# A helical minibinder against SpoVG

The starting design was a small helical binder laid against the C-terminal helix and neighboring strands of SpoVG, a bacterial septation protein. All structures here were modeled, so every effect on binding is a prediction, not a measurement.

Target sequence: MQVTEVRITLRDEPKLKAFANITFDDSFVIRGLKIINGQKGFFVSMPSRKRIDGSFQDIVHPVSVDLRKHIEDKVLEAFDRKMKEII

Starting binder sequence: SERAELRRELARMSFDEKAKWVRDIKRDVYENGVSPKAFMIVMTMIKFFEENGMDDLLNLLTHQ

Predicted complex (target, then binder):
């Protein structure tokens, strides 16, 4: 199961730096991933919904460490490339 | 408040100082990738140059 495409939309908010949509095997799209600036740098947050109490719950998530790392690597690579394209 | 300090620093700079910083931050991103600090600087510069009508500097920063 491979990420075959990533589409980045940049945001200029305090923590939210981009949205990402990913395609697996040219066949399945997940929308609404986020690039967040955390205390240890950029990380990738899964699509989530806001609960009534203001907390967030993931809609989807990888269940393997390898897939989680693969998604994060591909999304962060695309984020870097997007910035280089606009400057 | 980092963004506010960055905007104050930009306001104090001459055109040539701003242009040098634009070239330096672009080189940093191309060579080292986008860090959180570099991202903040680039996005702050874009907004600052747009708001102040600094089209030459905006064009220097972006290749659009």
């Amino acid at each position: 199961m491979q990420v075959t495409e990533v589409r980045i939309t940049l945001r200029d908010e305090p923590k939210l730096k981009a949205f990402a949509n990913i395609t697996f095997d040219d066949s399945f799209v997940i929308r609404g991933l986020k690039i967040i600036n955390g205390q240890k740098g950029f990380f990738v947050s899964m699509p989530s919904r806001k609960r009534i109490d203001g907390s967030f719950q993931d809609i989807v998530h990888p269940v393997s460490v390898d897939l989680r790392k693969h998604i994060e690597d591909k999304v962060l690579e695309a984020f870097d490339r997007k910035m280089k394209e606009i400057i | 408040s980092e963004r506010a300090e960055l905007r104050r620093e930009l306001a104090r700079m001459s055109f040539d100082e701003k242009a040098k910083w634009v070239r330096d931050i672009k080189r940093d991103v191309y060579e080292n990738g986008v860090s959180p600090k570099a991202f903040m600087i680039v996005m702050t510069m874009i907004k600052f140059f747009e708001e102040n009508g600094m089209d030459d500097l905006l064009n220097l920063l972006t290749h659009q």

At the center, the binder's loop residue V34 lay against target F79, D80 and M83, and its backbone hydrogen-bonded to D80. From binder helix 3, P36 touched target N37 and F42, F39 met K17, F79 and M83, and V42 rested on M83. On one flank, binder K26, V29, Y30 and H63 gathered around target I87, with Y30 also reaching K84. On the other, binder M43 leaned on target D12, which formed a salt bridge with binder R3.

## Helix 3 and the patch around target M83

The first mutant, V42->L/L61->F, was computed to be strongly unfavorable against the starting design. Binder V42 had rested on target M83, while L61, in helix 4, only grazed I86 and I87. Both substitutions added bulk, and the model could no longer place the binder reliably. Crowding is a possible cause, at either position.

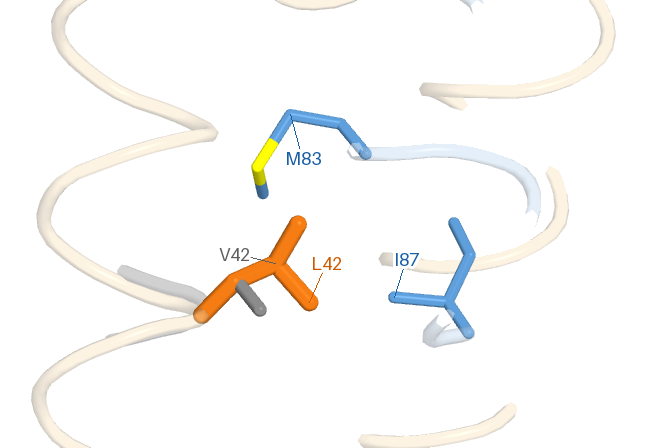
Binder V42->L is shown near target M83 and I87, with the old side chain gray, the new one orange and target residues blue. Throughout, dashed lines are the polar contacts of just the one model drawn; the text counts only contacts that most of the models share.

P36->I/F39->W was also heavily disfavored by the calculation, and no dependable binding arrangement emerged. Proline, which suits the start of a helix, had met target N37 and F42, and phenylalanine had covered K17, F79 and M83. Losing the rigid proline or accommodating the wider tryptophan could each have spoiled that fit.

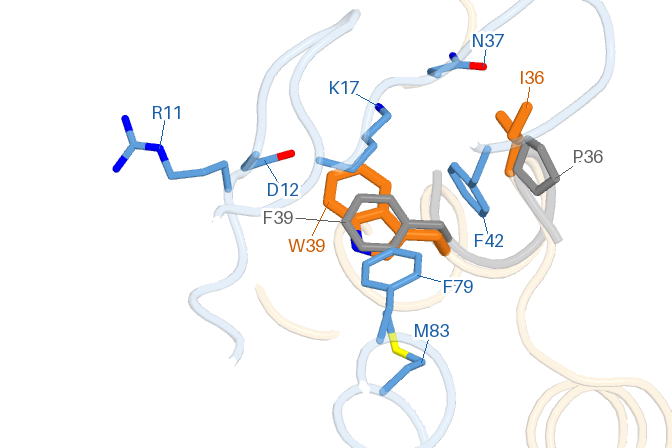
Binder P36->I/F39->W is shown with target residues including K17, N37, F42, F79 and M83.

With Y30->Q/F39->L, the binder was predicted to bind much more weakly. Binder Y30 had lain against target K84 and I87 and hydrogen-bonded to their backbones, and F39 had occupied the central patch. The position of the mutant was uncertain, perhaps because two broad aromatic surfaces disappeared at once.

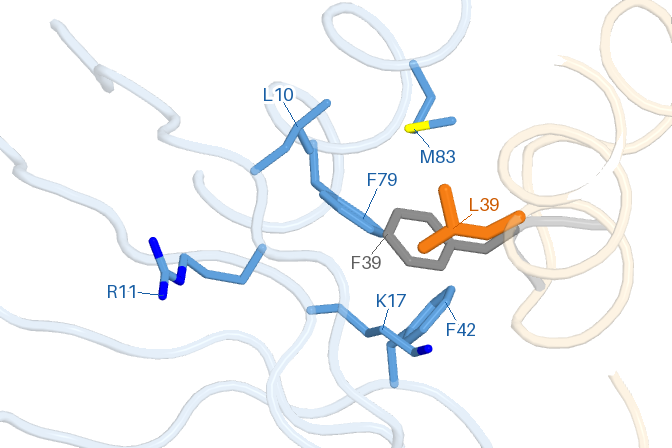
Binder F39->L is shown among target residues including K17, F42, F79 and M83.

## The binder's tail and central loop

L61->N/Q64->N was computed to be highly unfavorable, leaving no trustworthy pose. The old contacts explain little, since binder L61 only brushed the target and Q64 had no lasting contact. Leucine may have helped hold the binder's own helices together, a job poorly suited to polar asparagine.

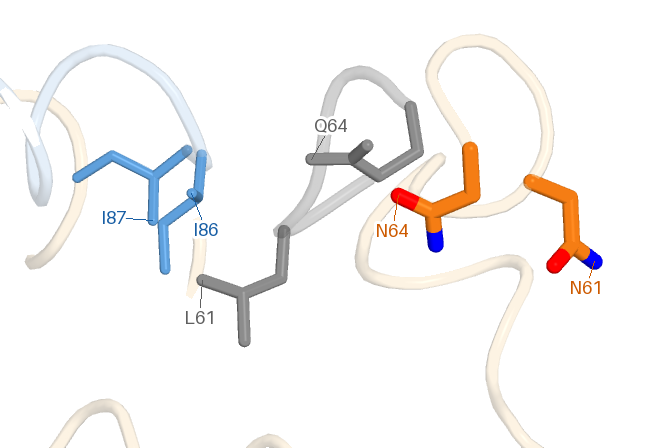
Binder L61->N/Q64->N is shown near target I86 and I87, with the mutant laid onto the earlier design's pose.

The calculation strongly disfavored V34->E/F39->W and could not settle on a placement. Binder V34 and F39 had shared target F79 and M83. Glutamate would put a negative charge beside that nonpolar patch and the acidic D80, a plausible penalty, although the accompanying tryptophan could also have been responsible.

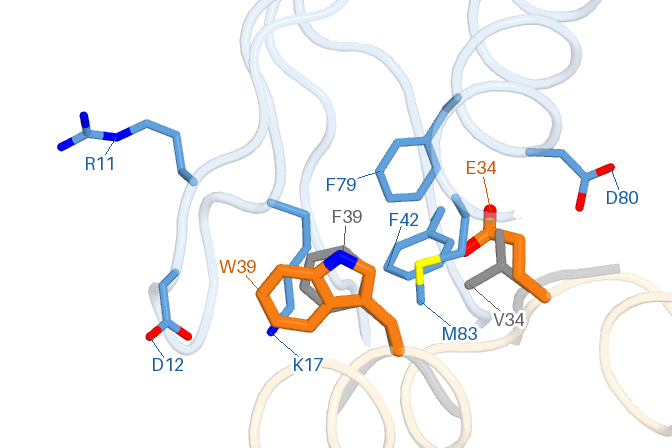
Binder V34->E/F39->W is shown with target residues including K17, F79, D80 and M83.

R3->Y/V34->A was predicted to bind far more weakly, again without a credible pose. Tyrosine could not reproduce the arginine's salt bridge to target D12, and alanine offered only a methyl group where valine had covered F79, D80 and M83. Either loss might have mattered.

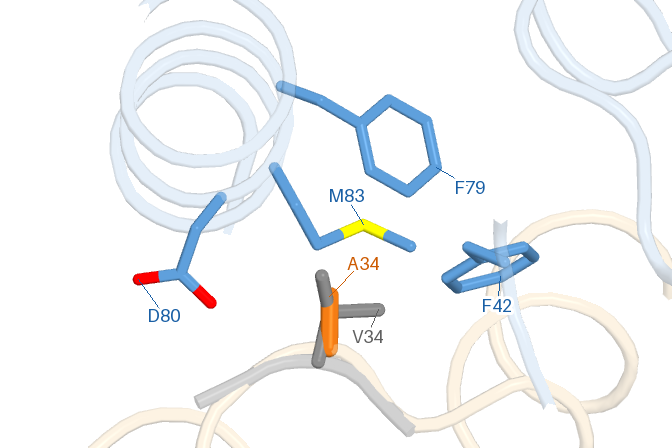
Binder V34->A is shown beside target F42, F79, D80 and M83.

## Around the target's C-terminal helix

For Y30->R/H63->N, the computed effect was unfavorable, though less severe. Binder R30 kept a hydrogen bond to the backbone of target I87, but lost the one to K84 along with tyrosine's packing against both residues. N63 only skimmed I87, where histidine had sat against it. These polar replacements probably left the end of the target less well covered.

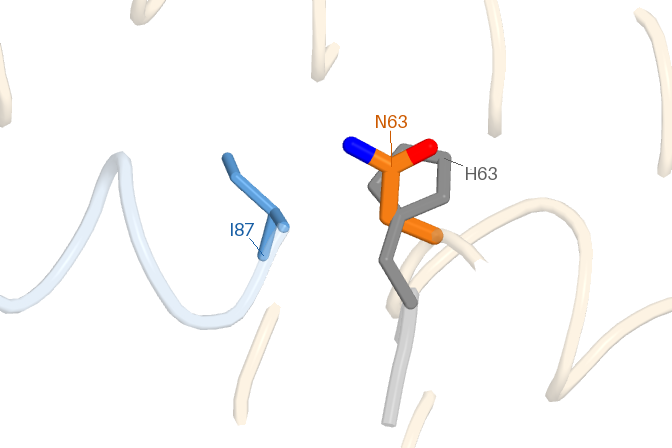
Binder H63->N is shown next to target I87.

F39->S/L61->Y was disfavored by a wide margin in the calculation, and the binder's placement became unreliable. Serine was too small and polar to replace the ring that had met target K17, F79 and M83. Tyrosine also added bulk at binder position 61, near I86 and I87, so the blame could not be divided.

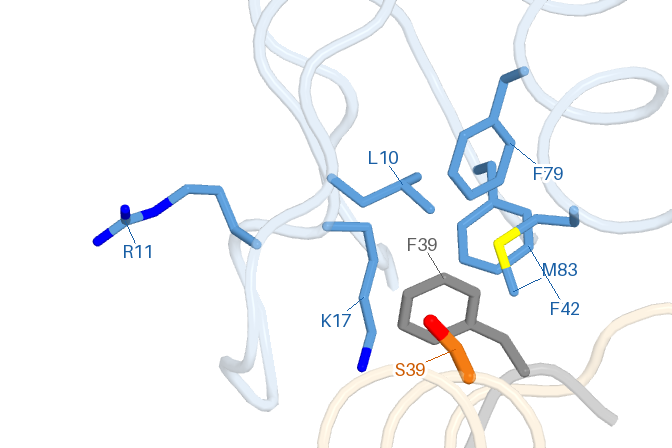
Binder F39->S is shown among target residues including K17, F42, F79 and M83.

G33->M/L61->V left predicted binding essentially unchanged. Binder M33 settled against target D80, which glycine had scarcely reached, and V61 grazed I86 and I87 as leucine had. The backbones of binder V29 and N32 gained hydrogen bonds to target K84, and P36 reached G41, but H63 lost its packing on I87. The added contacts brought no net benefit, and neither substitution was kept.

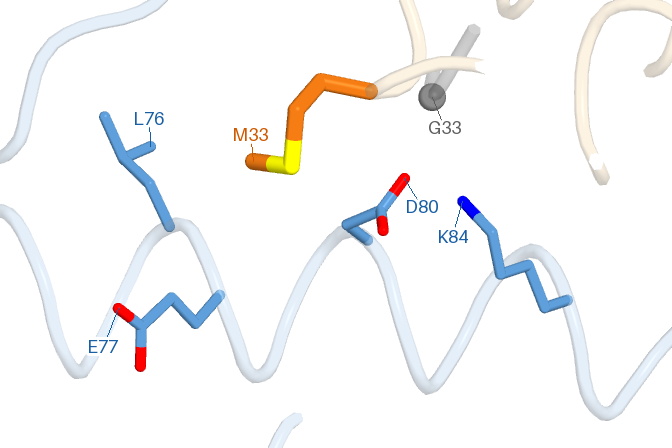
Binder G33->M is shown near target L76, E77, D80 and K84.

G33->E/V42->A was computed to be unfavorable. Binder E33 hardly engaged target D80 or K84, and A42 touched I87 instead of M83. Binder V29 and N32 gained backbone hydrogen bonds to K84, and V29 packed against it, while Y30 lost its K84 packing and its hydrogen bonds. The smaller alanine may have let the binder shift, though the glutamate could have contributed.

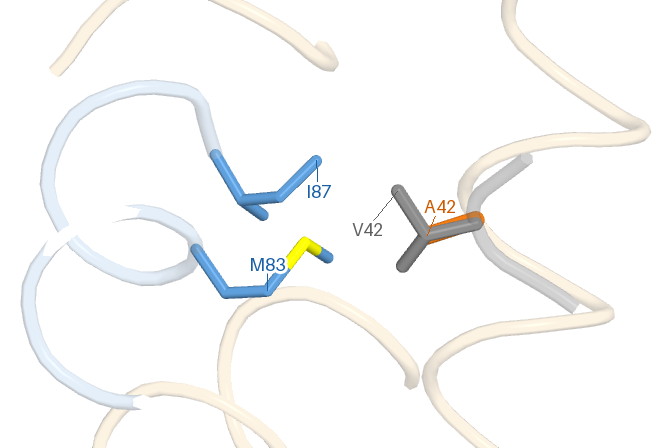
Binder V42->A is shown with target M83 and I87.

The mutant K26->G/Q64->Y was predicted to bind much more weakly and had no well-defined position. Binder K26 had lain against target I87. Glycine removed that side chain and tends to destabilize helices, which seems a likelier cause than the change at Q64, a residue without steady target contact.

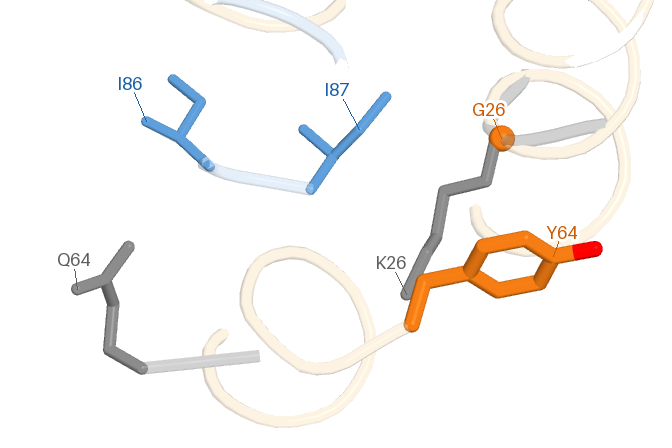
Binder K26->G/Q64->Y is shown near target I86 and I87, with the mutant laid onto the earlier design's pose.

F39->L/L61->Q was likewise strongly disfavored by the calculation, which found no convincing pose. Leucine lacked the flat face that F39 had presented to target K17, F79 and M83, and glutamine made binder position 61 polar. The starting sequence remained the best design so far.

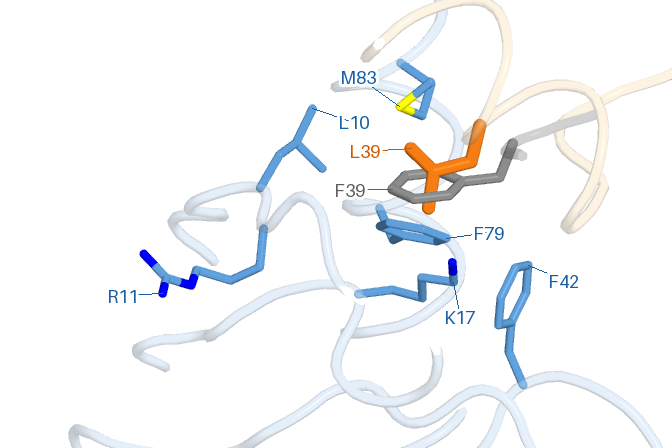
Binder F39->L is shown with target residues including L10, K17, F79 and M83.

## The central loop and the binder's other surfaces

Y30->F/V34->I was computed to be favorable and became the best design so far. Binder I34 kept valine's contacts with target F79, D80 and M83, including the backbone hydrogen bond, and extended to F42. F30 still lay against target K84 and I87 without tyrosine's hydrogen bonds, and binder V29 now touched K84 too. Fuller nonpolar packing probably explained the gain, though neither substitution was tested alone.

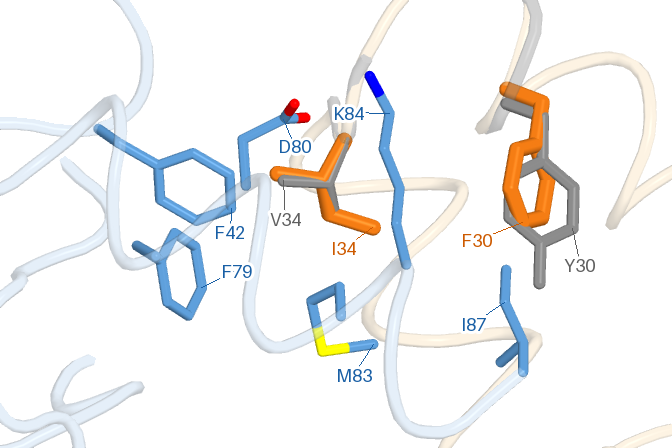
Binder Y30->F/V34->I is shown with target F42, F79, D80, M83, K84 and I87.

Added to that design, S35->W/L61->I was predicted to bind more weakly. Despite its size, binder W35 only brushed target F42, as serine had, and I61 remained at the fringe of I86 and I87. Binder P36 gained target G41, while V29 lost K84. These small shifts did not clearly explain the decline.

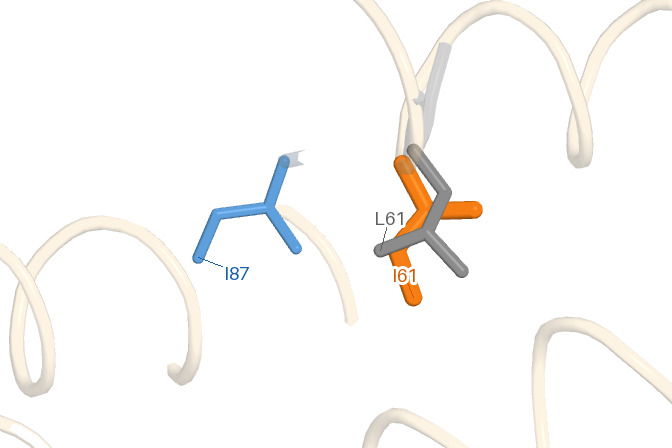
Binder L61->I is shown near target I87.

F15->E/E50->K was strongly favored by the calculation and was carried forward as the best design so far. Neither binder position, in helices 2 and 3 respectively, touched the target steadily before or after, so the contacts offered no explanation. Replacing a possibly exposed phenylalanine and redistributing charge may have benefited the binder's own fold.

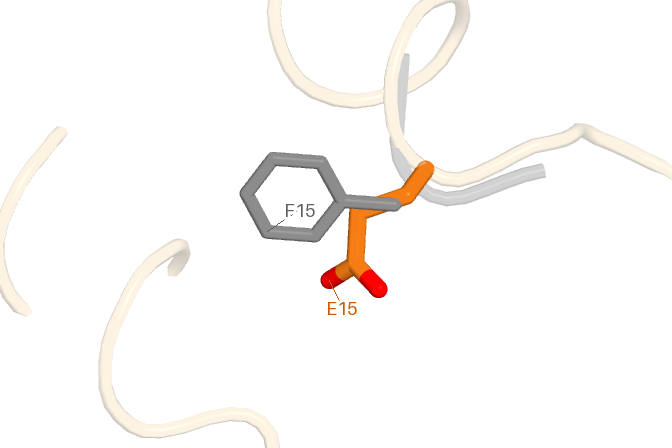
Binder F15->E is shown, with no target residue close enough to be drawn.

## The loop and the flanks at target D12 and I87

Relative to that design, I34->L/L61->Q was computed to be sharply unfavorable, with no reliable placement. Binder I34 had spanned target F42, F79, D80 and M83. Leucine has the same size but branches farther from the backbone, which may have fitted less well. However, glutamine at position 61 had already appeared in another heavily disfavored mutant and could have been the cause.

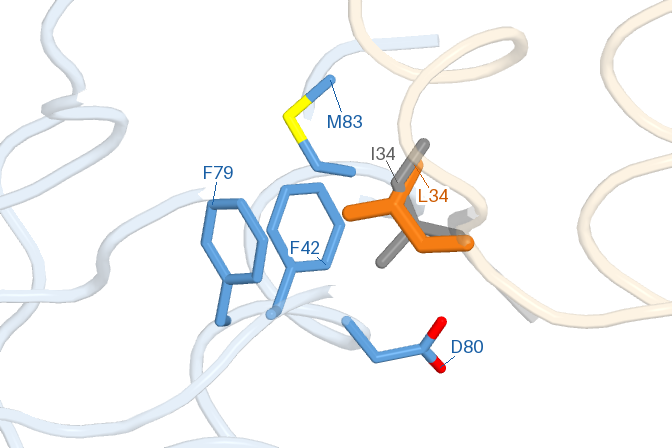
Binder I34->L is shown beside target F42, F79, D80 and M83.

R3->M/K26->R was predicted to bind far more weakly. Binder R26 stayed against target I87 and added a hydrogen bond to its backbone. But M3 lost the salt bridge to target D12, and binder M43 lost contact with D12 as well. Release of that flank was the likelier explanation.

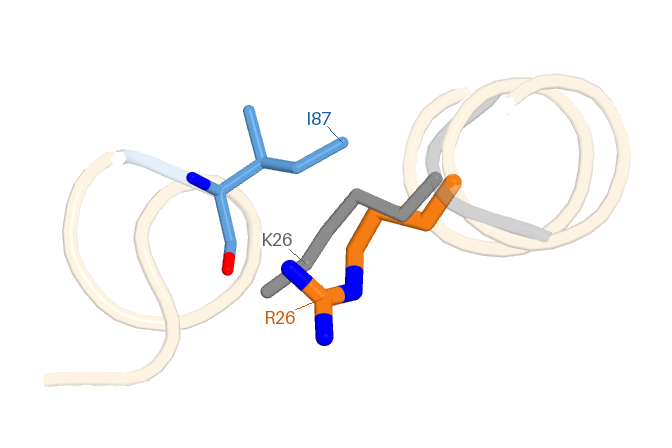
Binder K26->R is shown next to target I87.

The calculation also heavily disfavored R3->E/L61->R. Binder E3 placed a negative charge close to target D12, presumably replacing attraction with repulsion, and M43 again came away from D12. R61 made no steady target contact. New packing of binder V42 on target I87 and binder I46 on target I86 evidently did not compensate.

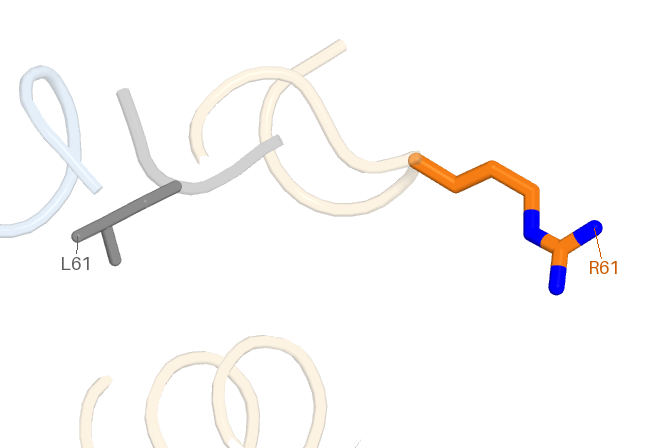
Binder L61->R is shown with the old binder laid onto the new pose and no target residue close enough to be drawn.

## The interface as a whole

The best design overall carried F15->E/Y30->F/V34->I/E50->K. It was predicted to bind much more tightly than the start, and its interface was modeled with confidence.

Final binder sequence: SERAELRRELARMSEDEKAKWVRDIKRDVFENGISPKAFMIVMTMIKFFKENGMDDLLNLLTHQ

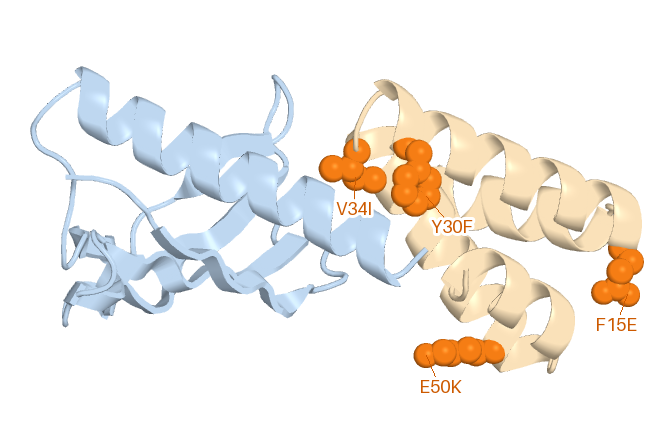
The final complex is shown with the target pale blue, the binder pale orange and side chains that differ from the start as orange spheres.

Because substitutions came in pairs, preferences at single positions remain inferences. The predictions favored a closely fitted nonpolar center over target F42, F79 and M83, with isoleucine at binder position 34, proline at 36, phenylalanine at 39 and valine at 42. Every mutant that changed F39 or V42 was disfavored, whether the side chain grew or shrank. At target K84 and I87, they favored an aromatic ring at binder position 30, supported by V29 and K26, with no need for tyrosine's hydroxyl. At target D12, they favored the positively charged binder R3, accompanied by packing from M43.

Away from the main contacts, the predictions favored E15 and K50 together, and a medium-sized aliphatic residue at binder position 61, preferably the original leucine. They argued against polar, charged or aromatic residues at 61, a small or acidic residue at 34, glycine at 26, and neutralizing or reversing the charge at 3.